Researcher: The target is a Vibrio protein containing a HigA2-like helix-turn-helix domain. The site spans a helical surface and nearby loops, and the binder is an antibody Fv, numbered sequentially along each chain.

Target: MENVKEAKDIRQDNQDIKYIIMDKIIHIKKINRYNQDLIGQMLSVSQPRVSDLLAKKTDKFSIDILLDYLRVFGWSLNLSMSKTGKLQVKLDKISPNFTGITYSHK

Starting Fv: VH: EVQLVQSGAEVKKPGSSVKVSCKASGGSFRYYAFSWVRQAPGQGLEWMGVIYTVFGNTNYAQKFQGRVTITADESTSTAYMELSSLRSEDTAVYYCARQYAFSFGLFSWGQGTLVTVSS VL: NFMLTQPHSVSESPGKTVTISCTRSSGSIGDSFVQWYQQRPGSAPTTVIYENNKRPSGVPDRFSGSIDSSSNSASLTISGLKTEDEADYYCQSLDFGTISIVFGGGTKLTVL

Predicted starting complex, target first:
Amino acid sequence: MENVKEAKDIRQDNQDIKYIIMDKIIHIKKINRYNQDLIGQMLSVSQPRVSDLLAKKTDKFSIDILLDYLRVFGWSLNLSMSKTGKLQVKLDKISPNFTGITYSHK
Amino acid sequence: EVQLVQSGAEVKKPGSSVKVSCKASGGSFRYYAFSWVRQAPGQGLEWMGVIYTVFGNTNYAQKFQGRVTITADESTSTAYMELSSLRSEDTAVYYCARQYAFSFGLFSWGQGTLVTVSS
Amino acid sequence: NFMLTQPHSVSESPGKTVTISCTRSSGSIGDSFVQWYQQRPGSAPTTVIYENNKRPSGVPDRFSGSIDSSSNSASLTISGLKTEDEADYYCQSLDFGTISIVFGGGTKLTVL
Repeated sequence: MENVKEAKDIRQDNQDIKYIIMDKIIHIKKINRYNQDLIGQMLSVSQPRVSDLLAKKTDKFSIDILLDYLRVFGWSLNLSMSKTGKLQVKLDKISPNFTGITYSHK
Repeated sequence: EVQLVQSGAEVKKPGSSVKVSCKASGGSFRYYAFSWVRQAPGQGLEWMGVIYTVFGNTNYAQKFQGRVTITADESTSTAYMELSSLRSEDTAVYYCARQYAFSFGLFSWGQGTLVTVSS
Repeated sequence: NFMLTQPHSVSESPGKTVTISCTRSSGSIGDSFVQWYQQRPGSAPTTVIYENNKRPSGVPDRFSGSIDSSSNSASLTISGLKTEDEADYYCQSLDFGTISIVFGGGTKLTVL
């Protein structure tokens, strides 16, 4: 059973969310062997900005922009609450649906 | 499932421009990229370019650089491809397709739009 | 910049197995994902293989994809051939140097 977080931990949760997103982008880069030029073109940012992203300089990025970057790579971040009120963070790959019936299309 | 419906066939004179639309339904417009691919009669598939809808940035095949403009309108869930300075060799079926940016695979192809350039 | 080379045509009898090759001219076939598309006459292409060897939902398991680093090629294998498989087939990969999608020249499959 995970502990309920108090409001004073909200800033740390924001940092944790940023790290989760940045780690996912770094993983995507690694497994696909992307170079920084490709990342910059996909995200429409300069190479120094890509370098800051890959160095996980969380103070230079908002959660909003990081969510947009994640979406460019075809991933979404989903937040939910456990029955005990704990905030849960999940990354989901946005996969094509070829069956002709879409169950989740928001 | 995402469905892509393209605008109707067009007949154009050399030197003019054409703008083909591609309306997406059944999914979130802003999560995917849209590629344009053409196919001349009896020929293979030829990639023209892509738009990444989150920021509106584009990348074009070198062959079409300077002649092609790809845009998107999130409010209408519609992507557009405009090809200028048309020549007879631009006669082709033009397809839009959703690109899953991670894999660069093309999914959910539109029905195609025949553009005929006749002198 | 690289090209993807496919045989112009292949044919085989119903119930048999056919393999369509896709050879990369420079760099490694393994550098990026390979997709395969089926196009029946008069129709838009549809995806039959993505990410080298994965099938979209609804594509029969008699379609399979593979990569062979030694020949620098990808292959689409269709077993248990049916007359409905008669179509043009295209491979596709990404050129990281130009960040451009590259298609193979296409292969016409005839089922006799």

Modeller: All structures and outcomes here are computed predictions, not assay results.

Researcher: Heavy-chain Tyr100, in CDR-H3, rests against target Lys93 and Ser95, while light-chain Phe33 grazes target Asn32. Should I expect heavy-chain Tyr100Trp + light-chain Phe33Tyr to boost binding?

Modeller: No, expect about the same. The tryptophan meets target Pro96 and Phe98 instead, and the tyrosine remains peripheral, suggesting an even exchange of contacts. The start remains the incumbent, the design each step builds on.

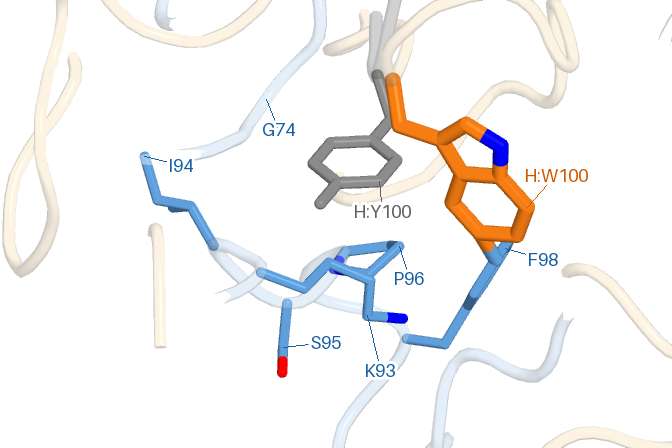
Heavy-chain Tyr100Trp near target Lys93, Pro96 and Phe98, with the old side chain gray, the new orange and target residues blue. In every panel, a dashed line is a polar contact in that particular model; the text goes by what most predictions agree on, which may be fewer bonds.

Researcher: Heavy-chain Tyr31 lies against target Arg71 and Ile94, and heavy-chain Ala101 skims target Tyr34, Met42 and Val72. Is Tyr31Asn + Ala101Arg predicted to improve on the incumbent?

Modeller: No, it is a large step backward, with no reliable pose to inspect. Lost aromatic packing or a bulky charge beside a hydrophobic surface could be responsible, but the effects cannot be separated.

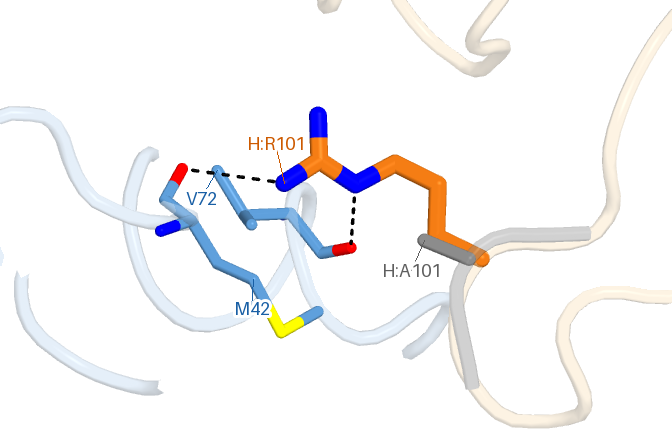
Heavy-chain Ala101Arg beside target Met42 and Val72.

Researcher: Heavy-chain Arg30 forms a salt bridge with target Asp68, though close to the like charge of target Arg71. Heavy-chain Asn59 touches target Gln41. I need a binder at least as good as the incumbent. Does Arg30Val + Asn59Phe clear that bar?

Modeller: No, it is predicted to fall far short, and its placement is uncertain. Valine cannot keep the salt bridge, and phenylalanine may crowd a polar spot. Either could matter.

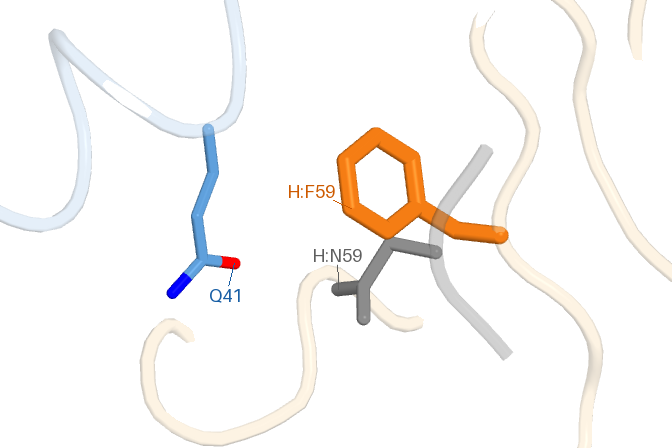
Heavy-chain Asn59Phe beside target Gln41.

Researcher: Heavy-chain Phe107, in CDR-H3, leans on target Phe98. Does Phe107Asp compromise recognition?

Modeller: No, predicted recognition improves, making this the incumbent. Asp107 lies along target Pro96, Asn97 and Phe98, hydrogen-bonds to the Asn97 backbone, and pairs its own backbone with that of target Thr99. Heavy-chain Ser108 and light-chain Gln38 gain hydrogen bonds to target Thr99 and Tyr103, respectively. These bonds probably help hold the target's terminal loop against the antibody.

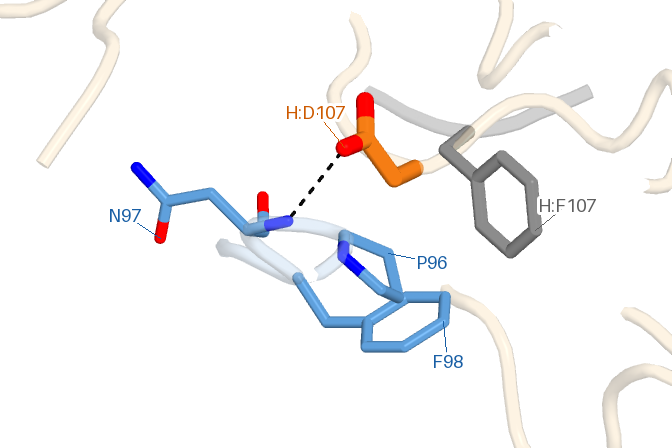
Heavy-chain Phe107Asp with target Pro96, Asn97 and Phe98.

Researcher: Light-chain Leu94, in CDR-L3, has no consistent target contact. Should I expect Leu94Phe to boost binding?

Modeller: No, expect little change. The larger ring reaches target Leu38, apparently adding too little to displace the incumbent.

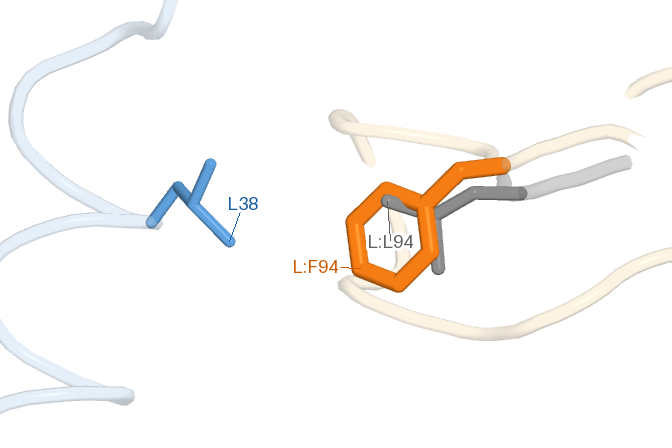
Light-chain Leu94Phe beside target Leu38.

Researcher: Heavy-chain Asp107 holds the target loop from Pro96 to Thr99. Is Asp107His predicted to be an improvement?

Modeller: No, a step backward. Histidine touches only target Phe98, and hydrogen bonds to target Asn97, Thr99, Thr102 and Tyr103 disappear. The loop seems less well anchored, and aspartate stays.

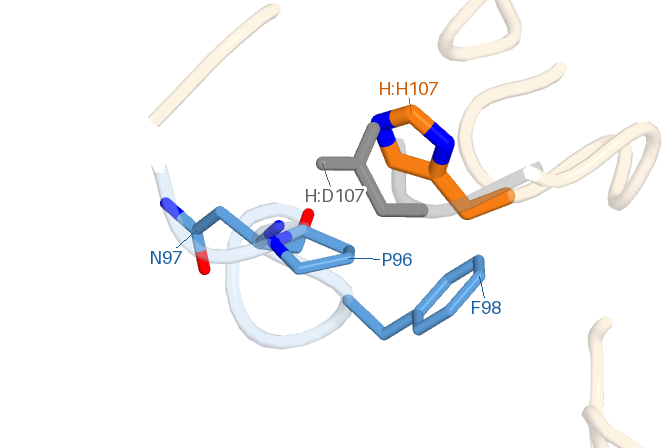
Heavy-chain Asp107His with target Pro96, Asn97 and Phe98.

Researcher: Heavy-chain Val54 contacts target Asp68 and Val72, and light-chain Ile99 contacts target Leu38 and Gln41. Is heavy-chain Val54Thr + light-chain Ile99Val at least as good as the incumbent?

Modeller: Yes, a predicted match, though ties are not carried forward. Threonine keeps target Val72 and valine keeps both partners, so these modest changes of shape probably preserve the useful packing.

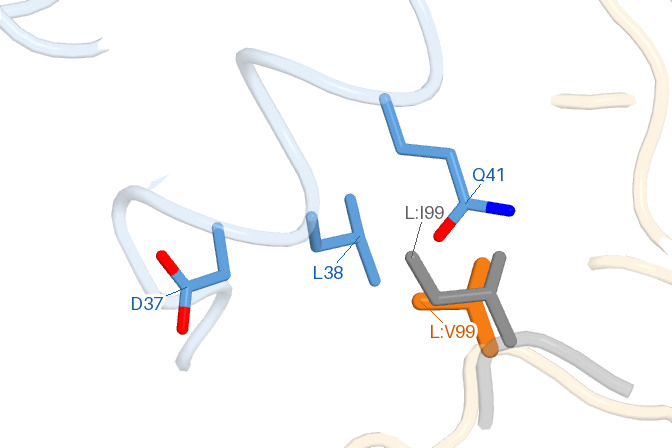
Light-chain Ile99Val with target Asp37, Leu38 and Gln41.

Researcher: Heavy-chain Phe102, in CDR-H3, touches target Asn32, and its backbone hydrogen-bonds to target Tyr34. Does Phe102Pro compromise recognition?

Modeller: No, modelled recognition improves, and this becomes the incumbent. Proline sits against target Lys93 instead, while heavy-chain Ser108 loses its bond to target Thr99. Proline restricts backbone motion and may favor a suitable loop shape, but the contacts alone do not explain the gain.

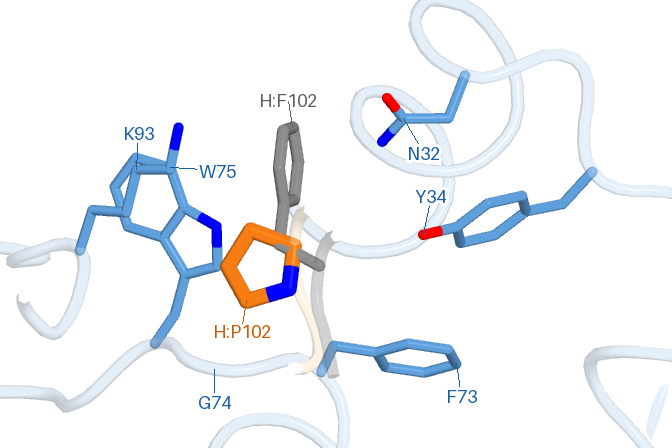
Heavy-chain Phe102Pro among target Asn32, Tyr34, Gly74 and Lys93.

Researcher: Heavy-chain Phe55, in CDR-H2, nestles among target Leu43, Ser44, Ile65 and Tyr69. Light-chain Leu94 now brushes target Leu38. Should I expect heavy-chain Phe55Gly + light-chain Leu94Phe to boost binding?

Modeller: Yes, a boost is predicted, and both are carried forward. Glycine only grazes target Ser44, the new phenylalanine meets target Leu38, and the backbone of heavy-chain Trp109 gains a hydrogen bond to target Thr99. Leu94Phe alone is neutral on an earlier incumbent, which hints at the glycine or the combination. Removing a bulky ring may let the interface settle differently.

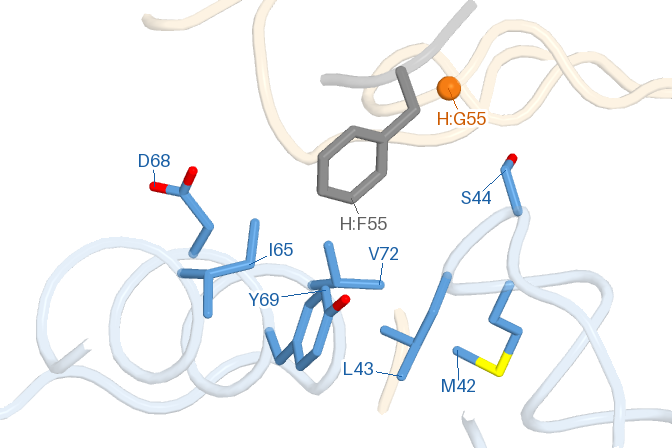
Heavy-chain Phe55Gly near target Leu43, Ser44, Ile65 and Tyr69.

Researcher: Light-chain Tyr50, in the framework, touches target Pro96 and Phe98. Light-chain Pro56, in CDR-L2, touches target Phe98 and Ile101. Is Tyr50Trp + Pro56Leu predicted to be an improvement?

Modeller: No, it is a setback, so neither is kept. Tryptophan retains both partners, but leucine misses target Ile101, and heavy-chain Pro102 trades target Gly74 and Lys93 for a backbone bond to target Tyr34. Extra bulk or lost proline rigidity may disturb the fit, with neither substitution isolated.

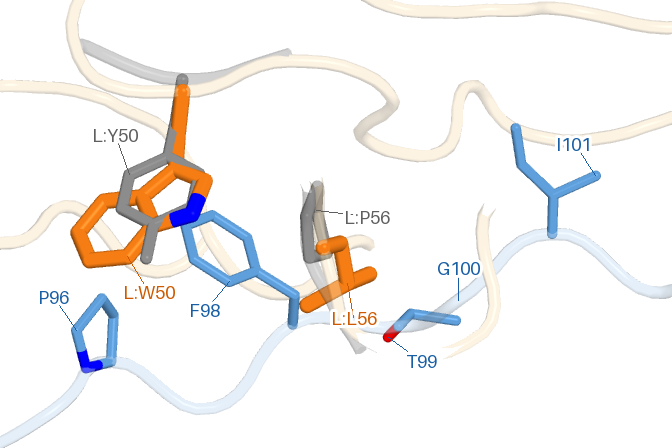
Light-chain Tyr50Trp + Pro56Leu with target Pro96, Phe98 and Ile101.

Researcher: Light-chain Glu51, in CDR-L2, makes a salt bridge with target Lys93. Does Glu51Asp at least equal the incumbent?

Modeller: Yes, it is predicted to match without replacing it. The shorter acid loses steady contact, while heavy-chain contacts rearrange. The bridge may be dispensable, or those shifts may compensate.

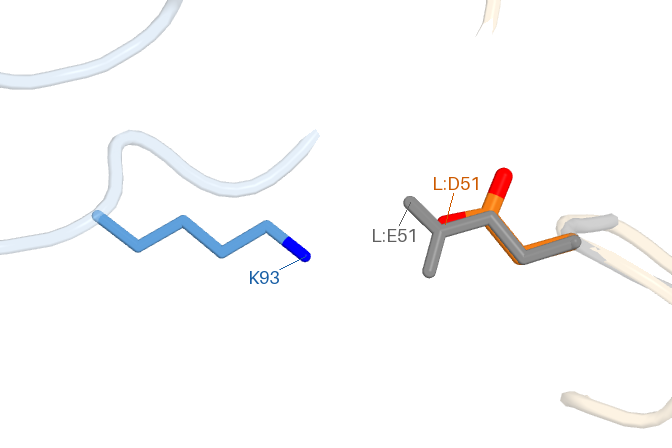
Light-chain Glu51Asp near target Lys93.

Researcher: Heavy-chain Asp107 still lines target Pro96 to Phe98, bonding to the backbones of target Asn97 and Thr99. Does Asp107Tyr compromise recognition?

Modeller: No, predicted recognition is essentially unaffected, and the incumbent stays. Tyrosine keeps target Pro96, Phe98 and the Thr99 backbone pairing, while heavy-chain Tyr100 picks up the target Asn97 backbone. Phenylalanine and histidine lack that pairing in earlier designs, so it may matter more than negative charge.

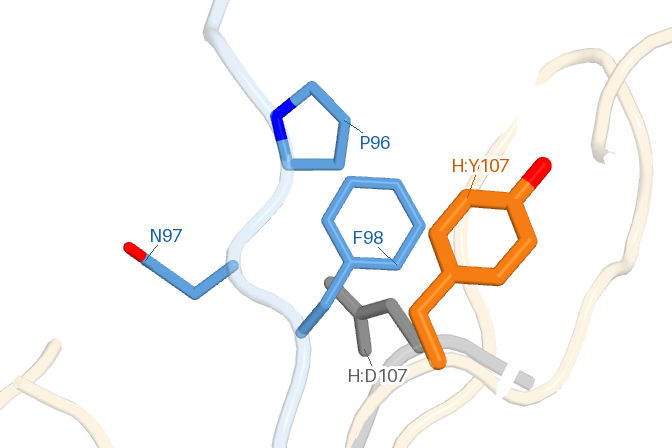
Heavy-chain Asp107Tyr with target Pro96, Asn97 and Phe98.

Researcher: Light-chain Ile99, in CDR-L3, rests on target Asp37, Leu38 and Gln41. Should I expect Ile99Tyr to boost binding?

Modeller: No, expect no real change, so isoleucine stays. Tyrosine keeps those neighbors and hydrogen-bonds to target Asp37, but heavy-chain Tyr100 loses target Ile94 and Ser95. Gains and losses may cancel.

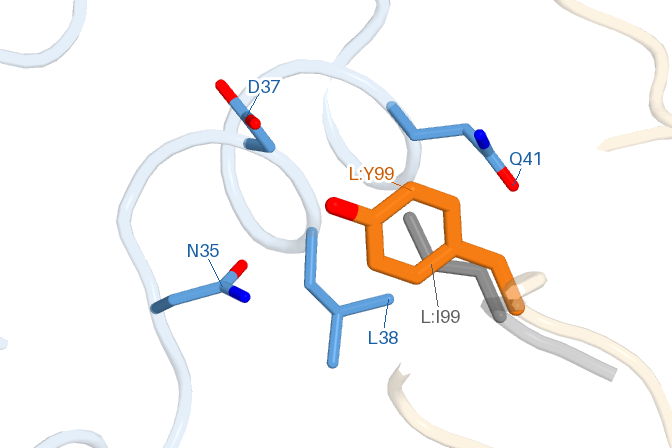
Light-chain Ile99Tyr with target Asp37, Leu38 and Gln41.

Researcher: Heavy-chain Asn59, in CDR-H2, now only skims target Gln41. Is Asn59Ser predicted to improve on the incumbent?

Modeller: No, it is roughly equal and is not kept. Serine is just as marginal, although heavy-chain Asn57 gains a hydrogen bond to target Gln41. Either small polar residue seems to suit this edge.

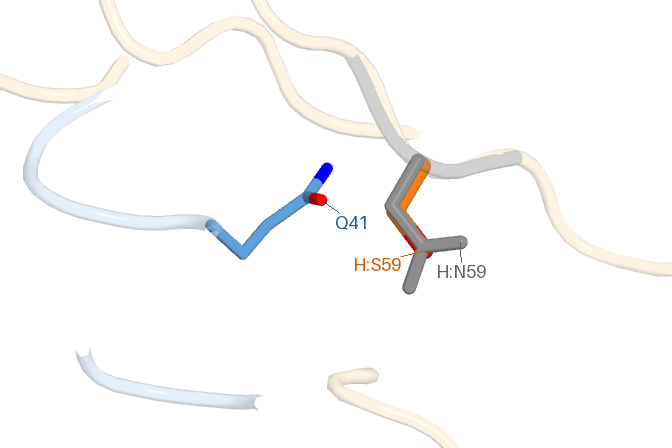
Heavy-chain Asn59Ser beside target Gln41.

Researcher: Heavy-chain Ala101, in CDR-H3, sits against target Phe73. Does Ala101Ser meet the incumbent's standard?

Modeller: Yes, it matches in the predictions, so alanine stays. Serine keeps that contact and hydrogen-bonds to the target Val72 backbone. Losing the bond from heavy-chain Trp109 and the salt bridge from light-chain Glu51 may offset this.

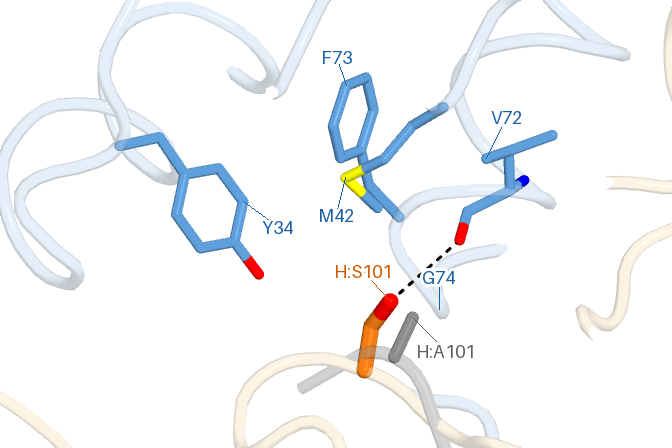
Heavy-chain Ala101Ser near target Met42, Val72 and Phe73.

Researcher: Heavy-chain Gly56, in CDR-H2, hardly reaches target Ser44. Does Gly56Asn compromise recognition?

Modeller: No, modelled recognition is about the same, and glycine stays. Heavy-chain Trp109 loses its bond to target Thr99, but asparagine remains at the fringe, where there is probably room for it.

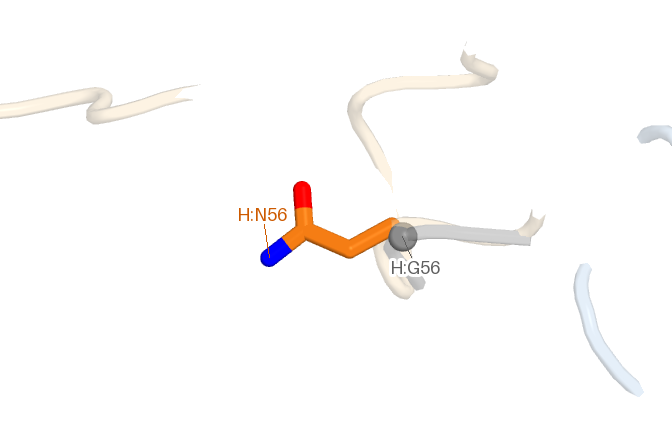
Heavy-chain Gly56Asn, with no target residue close enough to be drawn.

Researcher: Which design comes out best overall?

Modeller: The one with heavy-chain Phe55Gly + Phe102Pro + Phe107Asp and light-chain Leu94Phe. It is predicted to bind far better than the start, with a confidently modelled interface.

Final Fv: VH: EVQLVQSGAEVKKPGSSVKVSCKASGGSFRYYAFSWVRQAPGQGLEWMGVIYTVGGNTNYAQKFQGRVTITADESTSTAYMELSSLRSEDTAVYYCARQYAPSFGLDSWGQGTLVTVSS VL: NFMLTQPHSVSESPGKTVTISCTRSSGSIGDSFVQWYQQRPGSAPTTVIYENNKRPSGVPDRFSGSIDSSSNSASLTISGLKTEDEADYYCQSFDFGTISIVFGGGTKLTVL

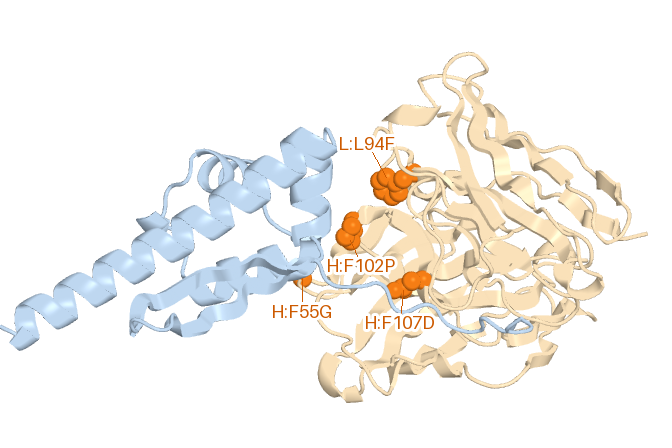
The whole final complex, with the target pale blue, the binder pale orange and side chains that differ from the start as orange spheres.

Researcher: What does this target want from a binder?

Modeller: The predictions favor holding both its helical surface and its terminal loop. Heavy-chain Phe104 and light-chain Phe94, Phe96 and Ile99 supply hydrophobic side chains for the patch of target Tyr34, Leu38 and Met42. Heavy-chain Arg30 offers a positive charge to target Asp68, and heavy-chain Tyr31 offers a ring and hydrogen bonds to target Asp68 and Arg71.

Along the loop, they favor a heavy-chain residue 107 that pairs backbones with target Thr99, as aspartate and tyrosine do, with light-chain Tyr50 and Pro56 against target Phe98. Elsewhere in the heavy chain they favor proline at 102, a small residue at 101, a small polar one at 59, and glycine at 55 when combined with light-chain Phe94.

They disfavor heavy-chain His107 and, judged only as pairs, heavy-chain Tyr31Asn + Ala101Arg, heavy-chain Arg30Val + Asn59Phe and light-chain Tyr50Trp + Pro56Leu. An extra local contact often leaves predicted binding unchanged, so weigh each substitution by its effect across the whole interface.